Substitutions in an antibody Fv against a Dabb family protein

The starting design is an antibody Fv that sits against helices and strands of its target, a Dabb family protein from Microbacteriaceae. All structures and binding outcomes here come from computation, not measurement.

Target: MIRHCSLWKFTDNAPAGLMEELTDAFYAAAGEIPSVRACHVGENMGYLPTNHDFALTIDFDDLDGYREYVAHDRHMELFKSYLEPYLESRAAVQFELRAD

Starting design: VH: EVQLVESGGGLVQPGGSLRLSCAASGFTISDYWMHWVRQAPGKGLEWIGEIYSPGNEINVHEKFKDRFTISVDKAKNSAYLQMNSLRAEDTAVYYCTRMWEPIEFNLDRPVWGQGTLVTVSS VL: DIQLTQSPSSLSASVGDRVTITCRASESIYEYSMNWLQWYQQKPGKAPKLLIYAAKWLESGVPSRFSGSGSGTDFTLTISSLQPEDFATYYCQQSDDGYTFGQGTKLEIK

Backbone model:
Amino acid sequence: MIRHCSLWKFTDNAPAGLMEELTDAFYAAAGEIPSVRACHVGENMGYLPTNHDFALTIDFDDLDGYREYVAHDRHMELFKSYLEPYLESRAAVQFELRAD
Amino acid sequence: EVQLVESGGGLVQPGGSLRLSCAASGFTISDYWMHWVRQAPGKGLEWIGEIYSPGNEINVHEKFKDRFTISVDKAKNSAYLQMNSLRAEDTAVYYCTRMWEPIEFNLDRPVWGQGTLVTVSS
Amino acid sequence: DIQLTQSPSSLSASVGDRVTITCRASESIYEYSMNWLQWYQQKPGKAPKLLIYAAKWLESGVPSRFSGSGSGTDFTLTISSLQPEDFATYYCQQSDDGYTFGQGTKLEIK
């Protein structure tokens, strides 16, 4: 089991309500991508001044699951509709979850 | 501001050697797969090879792997193509490039240098 | 190596025409739910420019008159209404197993 984590920062011209729409659209898309085992997304709470604006975590069985996610039409549609016009920067990591 | 600049091309005799440089600016070259592609005058594009330096992962097309090697100097933010035993058919414009990758929400656009001309002639 | 064969090798057309260029792979390049095919445009003396990635997705800043289609071994680049700046050479490229370019299609003014 691997966990993919992504942090996003949006441009200043991102429309009001973008992150709420993206949250709903992301959960809908994740439900259509077979390799997604768990998905959590959310807007930064505004607690610290250096934080990014939005975060996600997605769990996959393995790296092939990640590859299916990035290649999936639902992922590309999210990118083209919500992120390509407004995403300023991203940071990401994948790591293995410990089996206990 | 994201840019690749090739250099080191020129006239060389058959059997000679030449080292091409690809200087990157606006991004860290060792974060990406870097590629070399050439184009003979009036001909099509030909892939030479690629490098992902953090993993020391180097793939050179079978046609070139006995004569051409690819490397990265992280400190100079540059990639290199070492060409040995050059032949007349190696006459081409040589490009370095960062190609599109299937990464989650990839903001990194493809980048090509302007190319550097290598002429292999007696 | 996966061979890519483009058709036609050259084409004459007029501004406003619909143009179709094909690319055939010697074996399927569909893997991980993606077609690993790109389309490039190259003008004389310039580096190639990416138009389409993963067979059908338009690169940022590329006009919507360009589109890509196909799957597996057979792929098509379409220009819906040819503009003066579209006269160039077009290449397909696969990235499924190594990297291979098609031989190119030269699009000329009629």

Binder residues carry the prefix VH or VL and are numbered sequentially along each chain; unprefixed residues are the target's. In CDR-H3, VH E104 hydrogen-bonds to H4, S6 and Y69 and pairs with R90. VH F105 nestles among W8, F26, H75, L78, F79 and L83, and VH L107 rests against L87 and S89. CDR-L1 meets the helical residues D64, R67 and A71, while CDR-L2 covers D73, M76 and K80. Each variant is compared with the reference, the best design so far.

1. What does VH I103→T do in CDR-H3? It scores below the starting design. Isoleucine only grazes Y66, V70, H75 and R90, and threonine grazes just V70 and H75. The clearer changes are next door: VH E104 loses its contacts with Y66, and VH F105 its backbone hydrogen bond to H75. This suggests that the isoleucine helps position the loop.

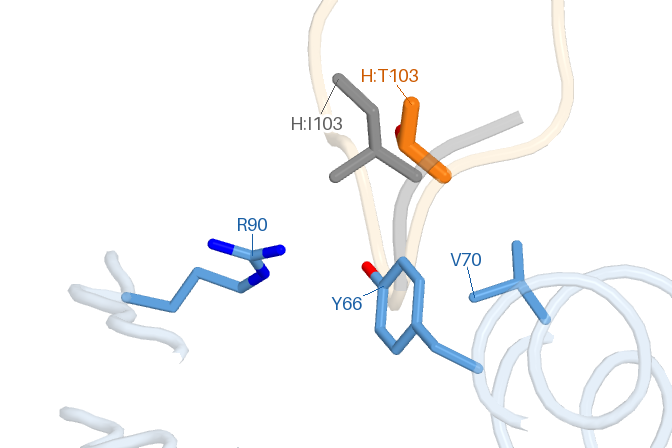
VH I103→T near Y66, V70 and R90, with the old side chain gray, the new one orange and target residues blue. Here and below, any dashes link polar atoms that lie close in one sampled model; the text counts only contacts that most of the models share.

2. How do three aspartates fare, in VH E104→D + VH F105→D + VL Y32→D? Predicted affinity is higher, and this variant becomes the reference. VH D104 keeps hydrogen bonds to H4 and Y69 and adds a side-chain bond to Y66, but gives up S6 and R90. VH D105 leaves most of the phenylalanine's hydrophobic contacts, hydrogen-bonds to W8 and takes over the R90 salt bridge. VL D32 turns a hydrogen bond with R67 into a salt bridge, though it lies near the like-charged D64. Pairing acids with both arginines plausibly helps, but no single substitution can be credited.

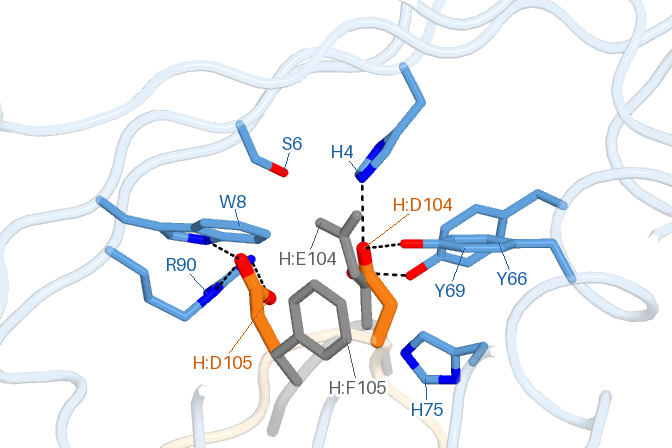
VH E104→D + VH F105→D with H4, S6, W8, Y66, Y69, H75 and R90.

3. What about an aspartate in CDR-L2, VL Y53→D? The predicted loss is large. The tyrosine lies against M76, whereas aspartate finds no lasting partner. VH D104 also loses hydrogen bonds to H4, Y66 and Y69, while gaining a backbone bond to R90. A short, charged side chain is probably a poor substitute for a ring beside methionine.

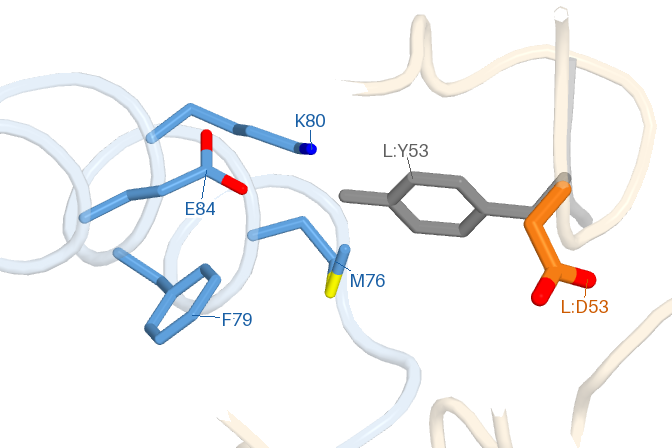
VL Y53→D with M76, F79, K80 and E84.

4. How does an amide behave in VH I103→N? The variant is predicted to bind more weakly. Asparagine skims Y66, V70 and R90 as isoleucine does, and H75 too, so its own contacts explain little. VH D104, however, loses its hydrogen bonds and packing with Y66, again pointing to an effect on the neighboring residue.

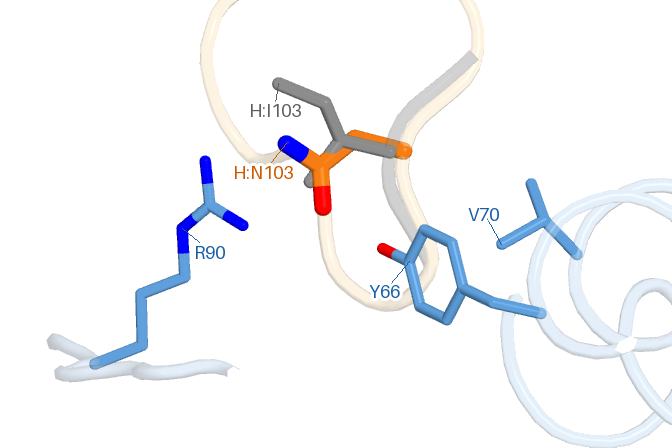
VH I103→N with Y66, V70 and R90.

5. And if the side chain stays hydrophobic, with VH I103→M? This substitution is predicted to be deleterious. Methionine makes only glancing contacts, and VH D104 gains a hydrogen bond to S6 but no longer lies against Y66. Hydrophobicity alone seems insufficient, so the particular shape of isoleucine may matter.

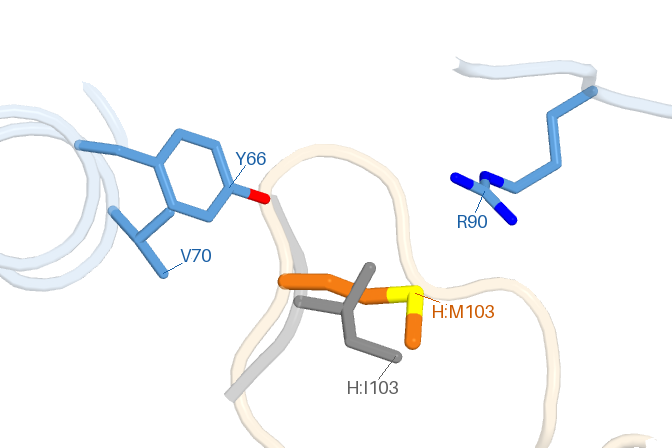
VH I103→M with Y66, V70 and R90.

6. What comes of VH I103→F + VH L107→E + VL S33→Y? The combination is predicted to be neutral, and the reference stays. VH F103 settles against V70, while VH D104 loses Y66. VH E107 only brushes the L87, S89 and R90 surface that leucine covers. VL Y33 extends serine's contact with E68 to R67 and D64, hydrogen-bonding to the latter. Gains and losses may cancel, but this variant cannot separate them.

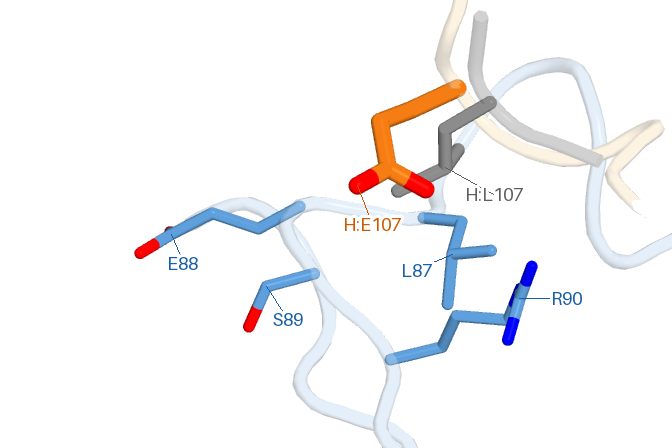
VH L107→E with L87, E88, S89 and R90.

7. Where does VH D105→P + VH R109→T + VL Y53→S lead? It scores far below the reference. No reliable binding arrangement emerges, so the new contacts cannot be read. The substitutions remove the acid that engages W8 and R90, an arginine lightly touching F79 and E84, and the ring against M76. Proline also constrains the backbone, but the blame cannot be apportioned.

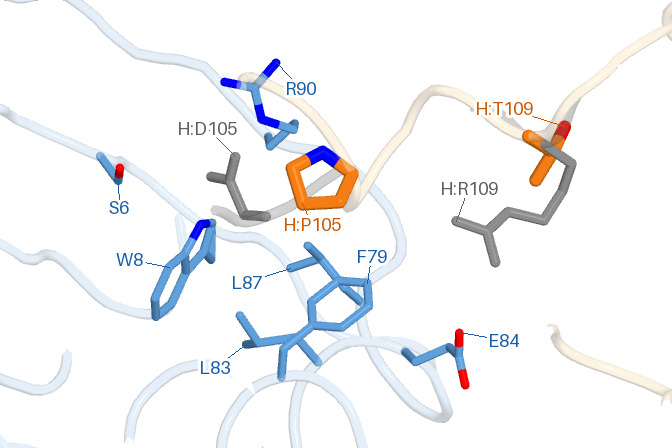
VH D105→P + VH R109→T, laid onto the reference pose, with S6, W8, F79, L83, E84, L87 and R90.

8. What happens when one aromatic replaces another in CDR-L2, VL W57→Y? Predicted affinity is much lower. Tryptophan spans D73, M76 and K80; tyrosine keeps M76 and hydrogen-bonds to D73 but loses K80. VH W100 now meets M76, and VH D104 loses Y66 while adding a bond to H75. The broad indole probably covers this helical surface in a way that a smaller ring cannot, even with a new hydrogen bond.

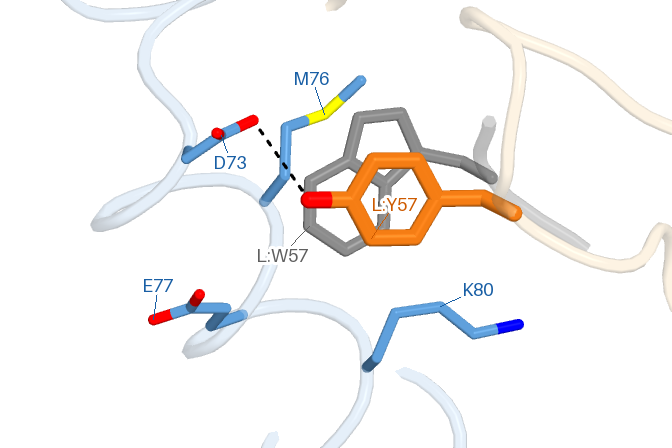
VL W57→Y with D73, M76, E77 and K80.

9. How does CDR-H3 respond to VH P102→I + VH D104→W + VH L107→R? The result is a large predicted loss. VH I102 lies against V70 and A71, where proline merely grazes V70. VH W104 abandons the hydrogen bonds to H4, Y66, Y69 and H75 and rests on R90 and Q94. VH R107 loses L87 and S89, keeping only the like-charged R90, and VH D105 loses both W8 and its salt bridge. Dismantling this polar network is a likely cause, though the substitutions are not tested separately.

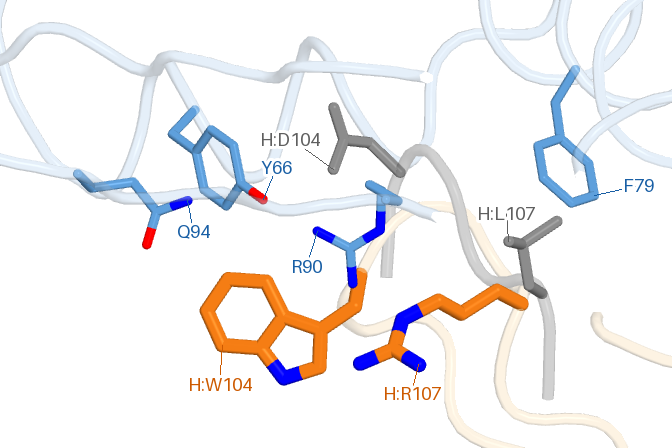
VH D104→W + VH L107→R, with the old binder laid onto the new pose, near Y66, F79, R90 and Q94.

10. What does another acid in the loop bring, with VH I103→D? The variant scores below the reference. Aspartate forms a salt bridge with R90, which isoleucine hardly reaches. Yet VH D104 loses a hydrogen bond to Y66 and trades packing against H75 for a hydrogen bond, and VH L107 leaves R90. Like the other replacements here, it unsettles the neighboring acid's hold on Y66, which may outweigh the new charge pair.

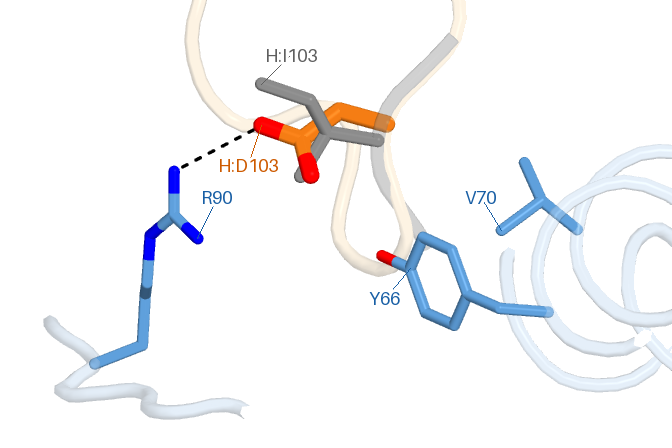
VH I103→D with Y66, V70 and R90.

11. What of a positive charge in CDR-L2, VL Y53→K? This variant is predicted to bind far more weakly. Lysine gives up M76 and makes only a faint contact with E84. Since both charges fare badly at this position, the likely requirement is the tyrosine's broad, uncharged surface against the methionine.

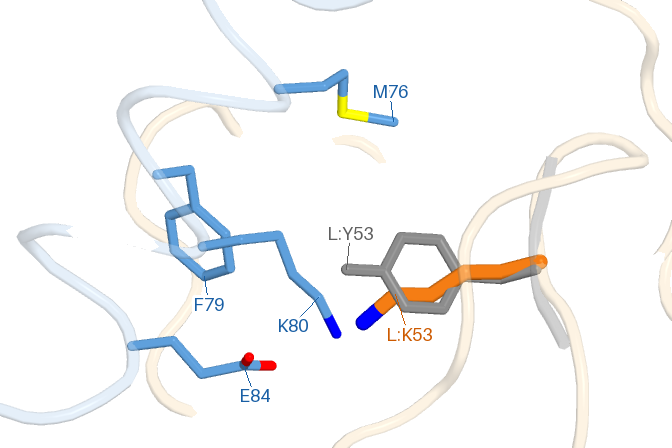
VL Y53→K with M76, F79, K80 and E84.

12. What does VL S33→Y do on its own in CDR-L1? It brings a predicted gain and becomes the reference. Serine reaches only E68; tyrosine lies across D64, R67 and E68 and hydrogen-bonds to D64. Its ring can cover these charged side chains while its hydroxyl serves the aspartate, apparently outweighing the loss of the VH D104 bond to Y69 and the VL W57 contact with K80. In this model VH D104 pairs with R90, and VH D105 sits by H75, F79 and L83. In hindsight, the two VH substitutions of variant 6 together seem to cancel this benefit.

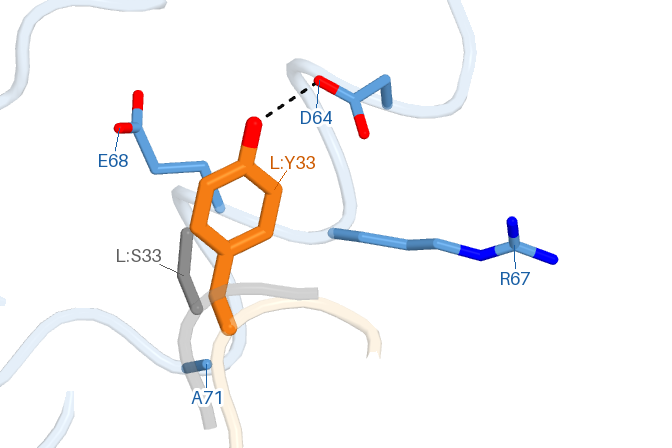
VL S33→Y with D64, R67, E68 and A71.

13. How does VH L107→H compare? Predicted affinity is lower. Leucine rests against L87 and S89, whereas histidine leaves both for R90, and VH D104 loses its hydrogen bond to Y66. Glutamate and arginine also let go of L87 and S89 in earlier combinations, so an aliphatic side chain appears to suit this spot.

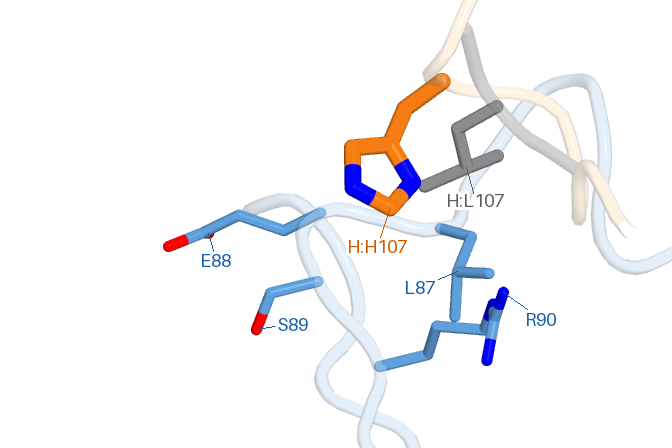
VH L107→H with L87, E88, S89 and R90.

14. What follows from VL D32→Y + VL Y33→K + VL E59→Q? The set is predicted to be deleterious. VL Y32 takes over the contacts of VL Y33 with D64, R67 and E68, but the R67 salt bridge disappears. VL K33 only skims P34 and A71, and the framework residue VL Q59 drops a faint contact with K80. An acid beside a tyrosine seems to serve this helix better than a tyrosine alone, although no substitution is isolated.

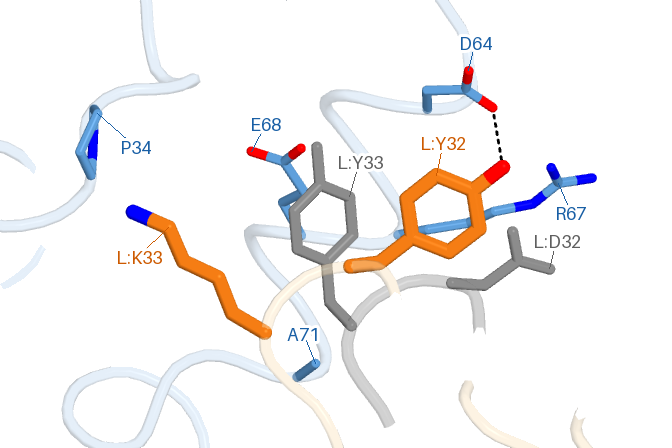
VL D32→Y + VL Y33→K with P34, D64, R67, E68 and A71.

15. What is the effect of VH D104→E + VH N106→P + VL Y33→P? The variant scores far below the reference. VH E104 keeps H4 and R90 and exchanges Y66 and V70 for S6, Y69 and H75. VH P106 meets F79, L83, E84 and L87, where asparagine just brushes F79, but VH L107 loses L87. VL P33 touches E68 and A71 while losing D64 and R67, and VL D32 loses its salt bridge. The weakened CDR-L1 patch is a plausible cause, but the CDR-H3 substitutions may contribute.

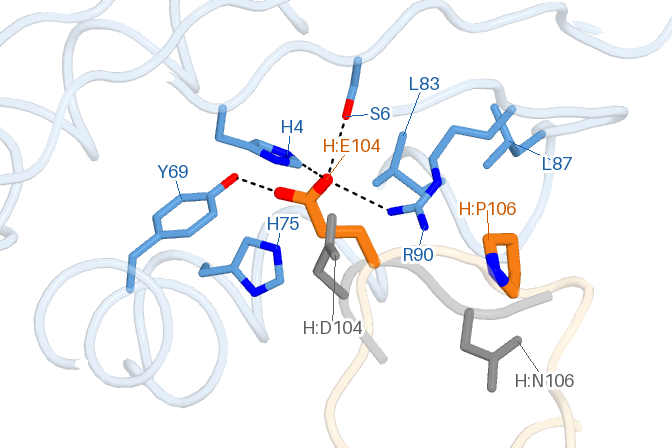
VH D104→E + VH N106→P with H4, S6, Y69, H75, L83, L87 and R90.

The best design overall is variant 12, which carries VH E104→D + VH F105→D + VL Y32→D + VL S33→Y. It scores far above the starting design, and its interface is modelled with confidence.

Final design: VH: EVQLVESGGGLVQPGGSLRLSCAASGFTISDYWMHWVRQAPGKGLEWIGEIYSPGNEINVHEKFKDRFTISVDKAKNSAYLQMNSLRAEDTAVYYCTRMWEPIDDNLDRPVWGQGTLVTVSS VL: DIQLTQSPSSLSASVGDRVTITCRASESIYEDYMNWLQWYQQKPGKAPKLLIYAAKWLESGVPSRFSGSGSGTDFTLTISSLQPEDFATYYCQQSDDGYTFGQGTKLEIK

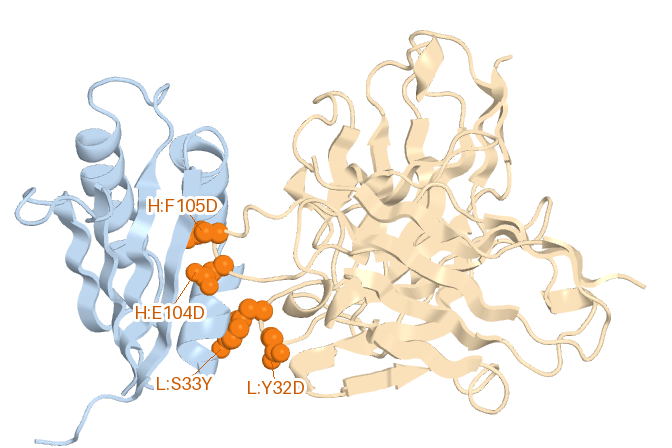
The final complex, with the target pale blue, the binder pale orange and side chains that differ from the start as orange spheres.

What does this target want from a binder? In CDR-H3, the predictions favor an acid at VH 104 to engage H4, Y66 and R90, and a leucine at VH 107 against L87 and S89. Aspartates at VH 104 and VH 105 are supported only as a set with VL D32. VH 103 is best left as isoleucine, despite its slight direct contact.

Along the helices, the predictions favor an acid at VL 32 for R67 and a tyrosine at VL 33 across D64, R67 and E68. They also favor tyrosine at VL 53 and tryptophan at VL 57 around M76. VL M34 against A71, the VL K56 salt bridge with D73 and the VL L58 backbone bond to K80 complete the modelled interface, though none is varied here.

The predictions argue against charge at VL 53, a smaller ring at VL 57, polar replacements at VH 107, and combinations that strip the acidic partners from R67 or R90. A new hydrogen bond or salt bridge is not expected to help if it costs the contacts around it.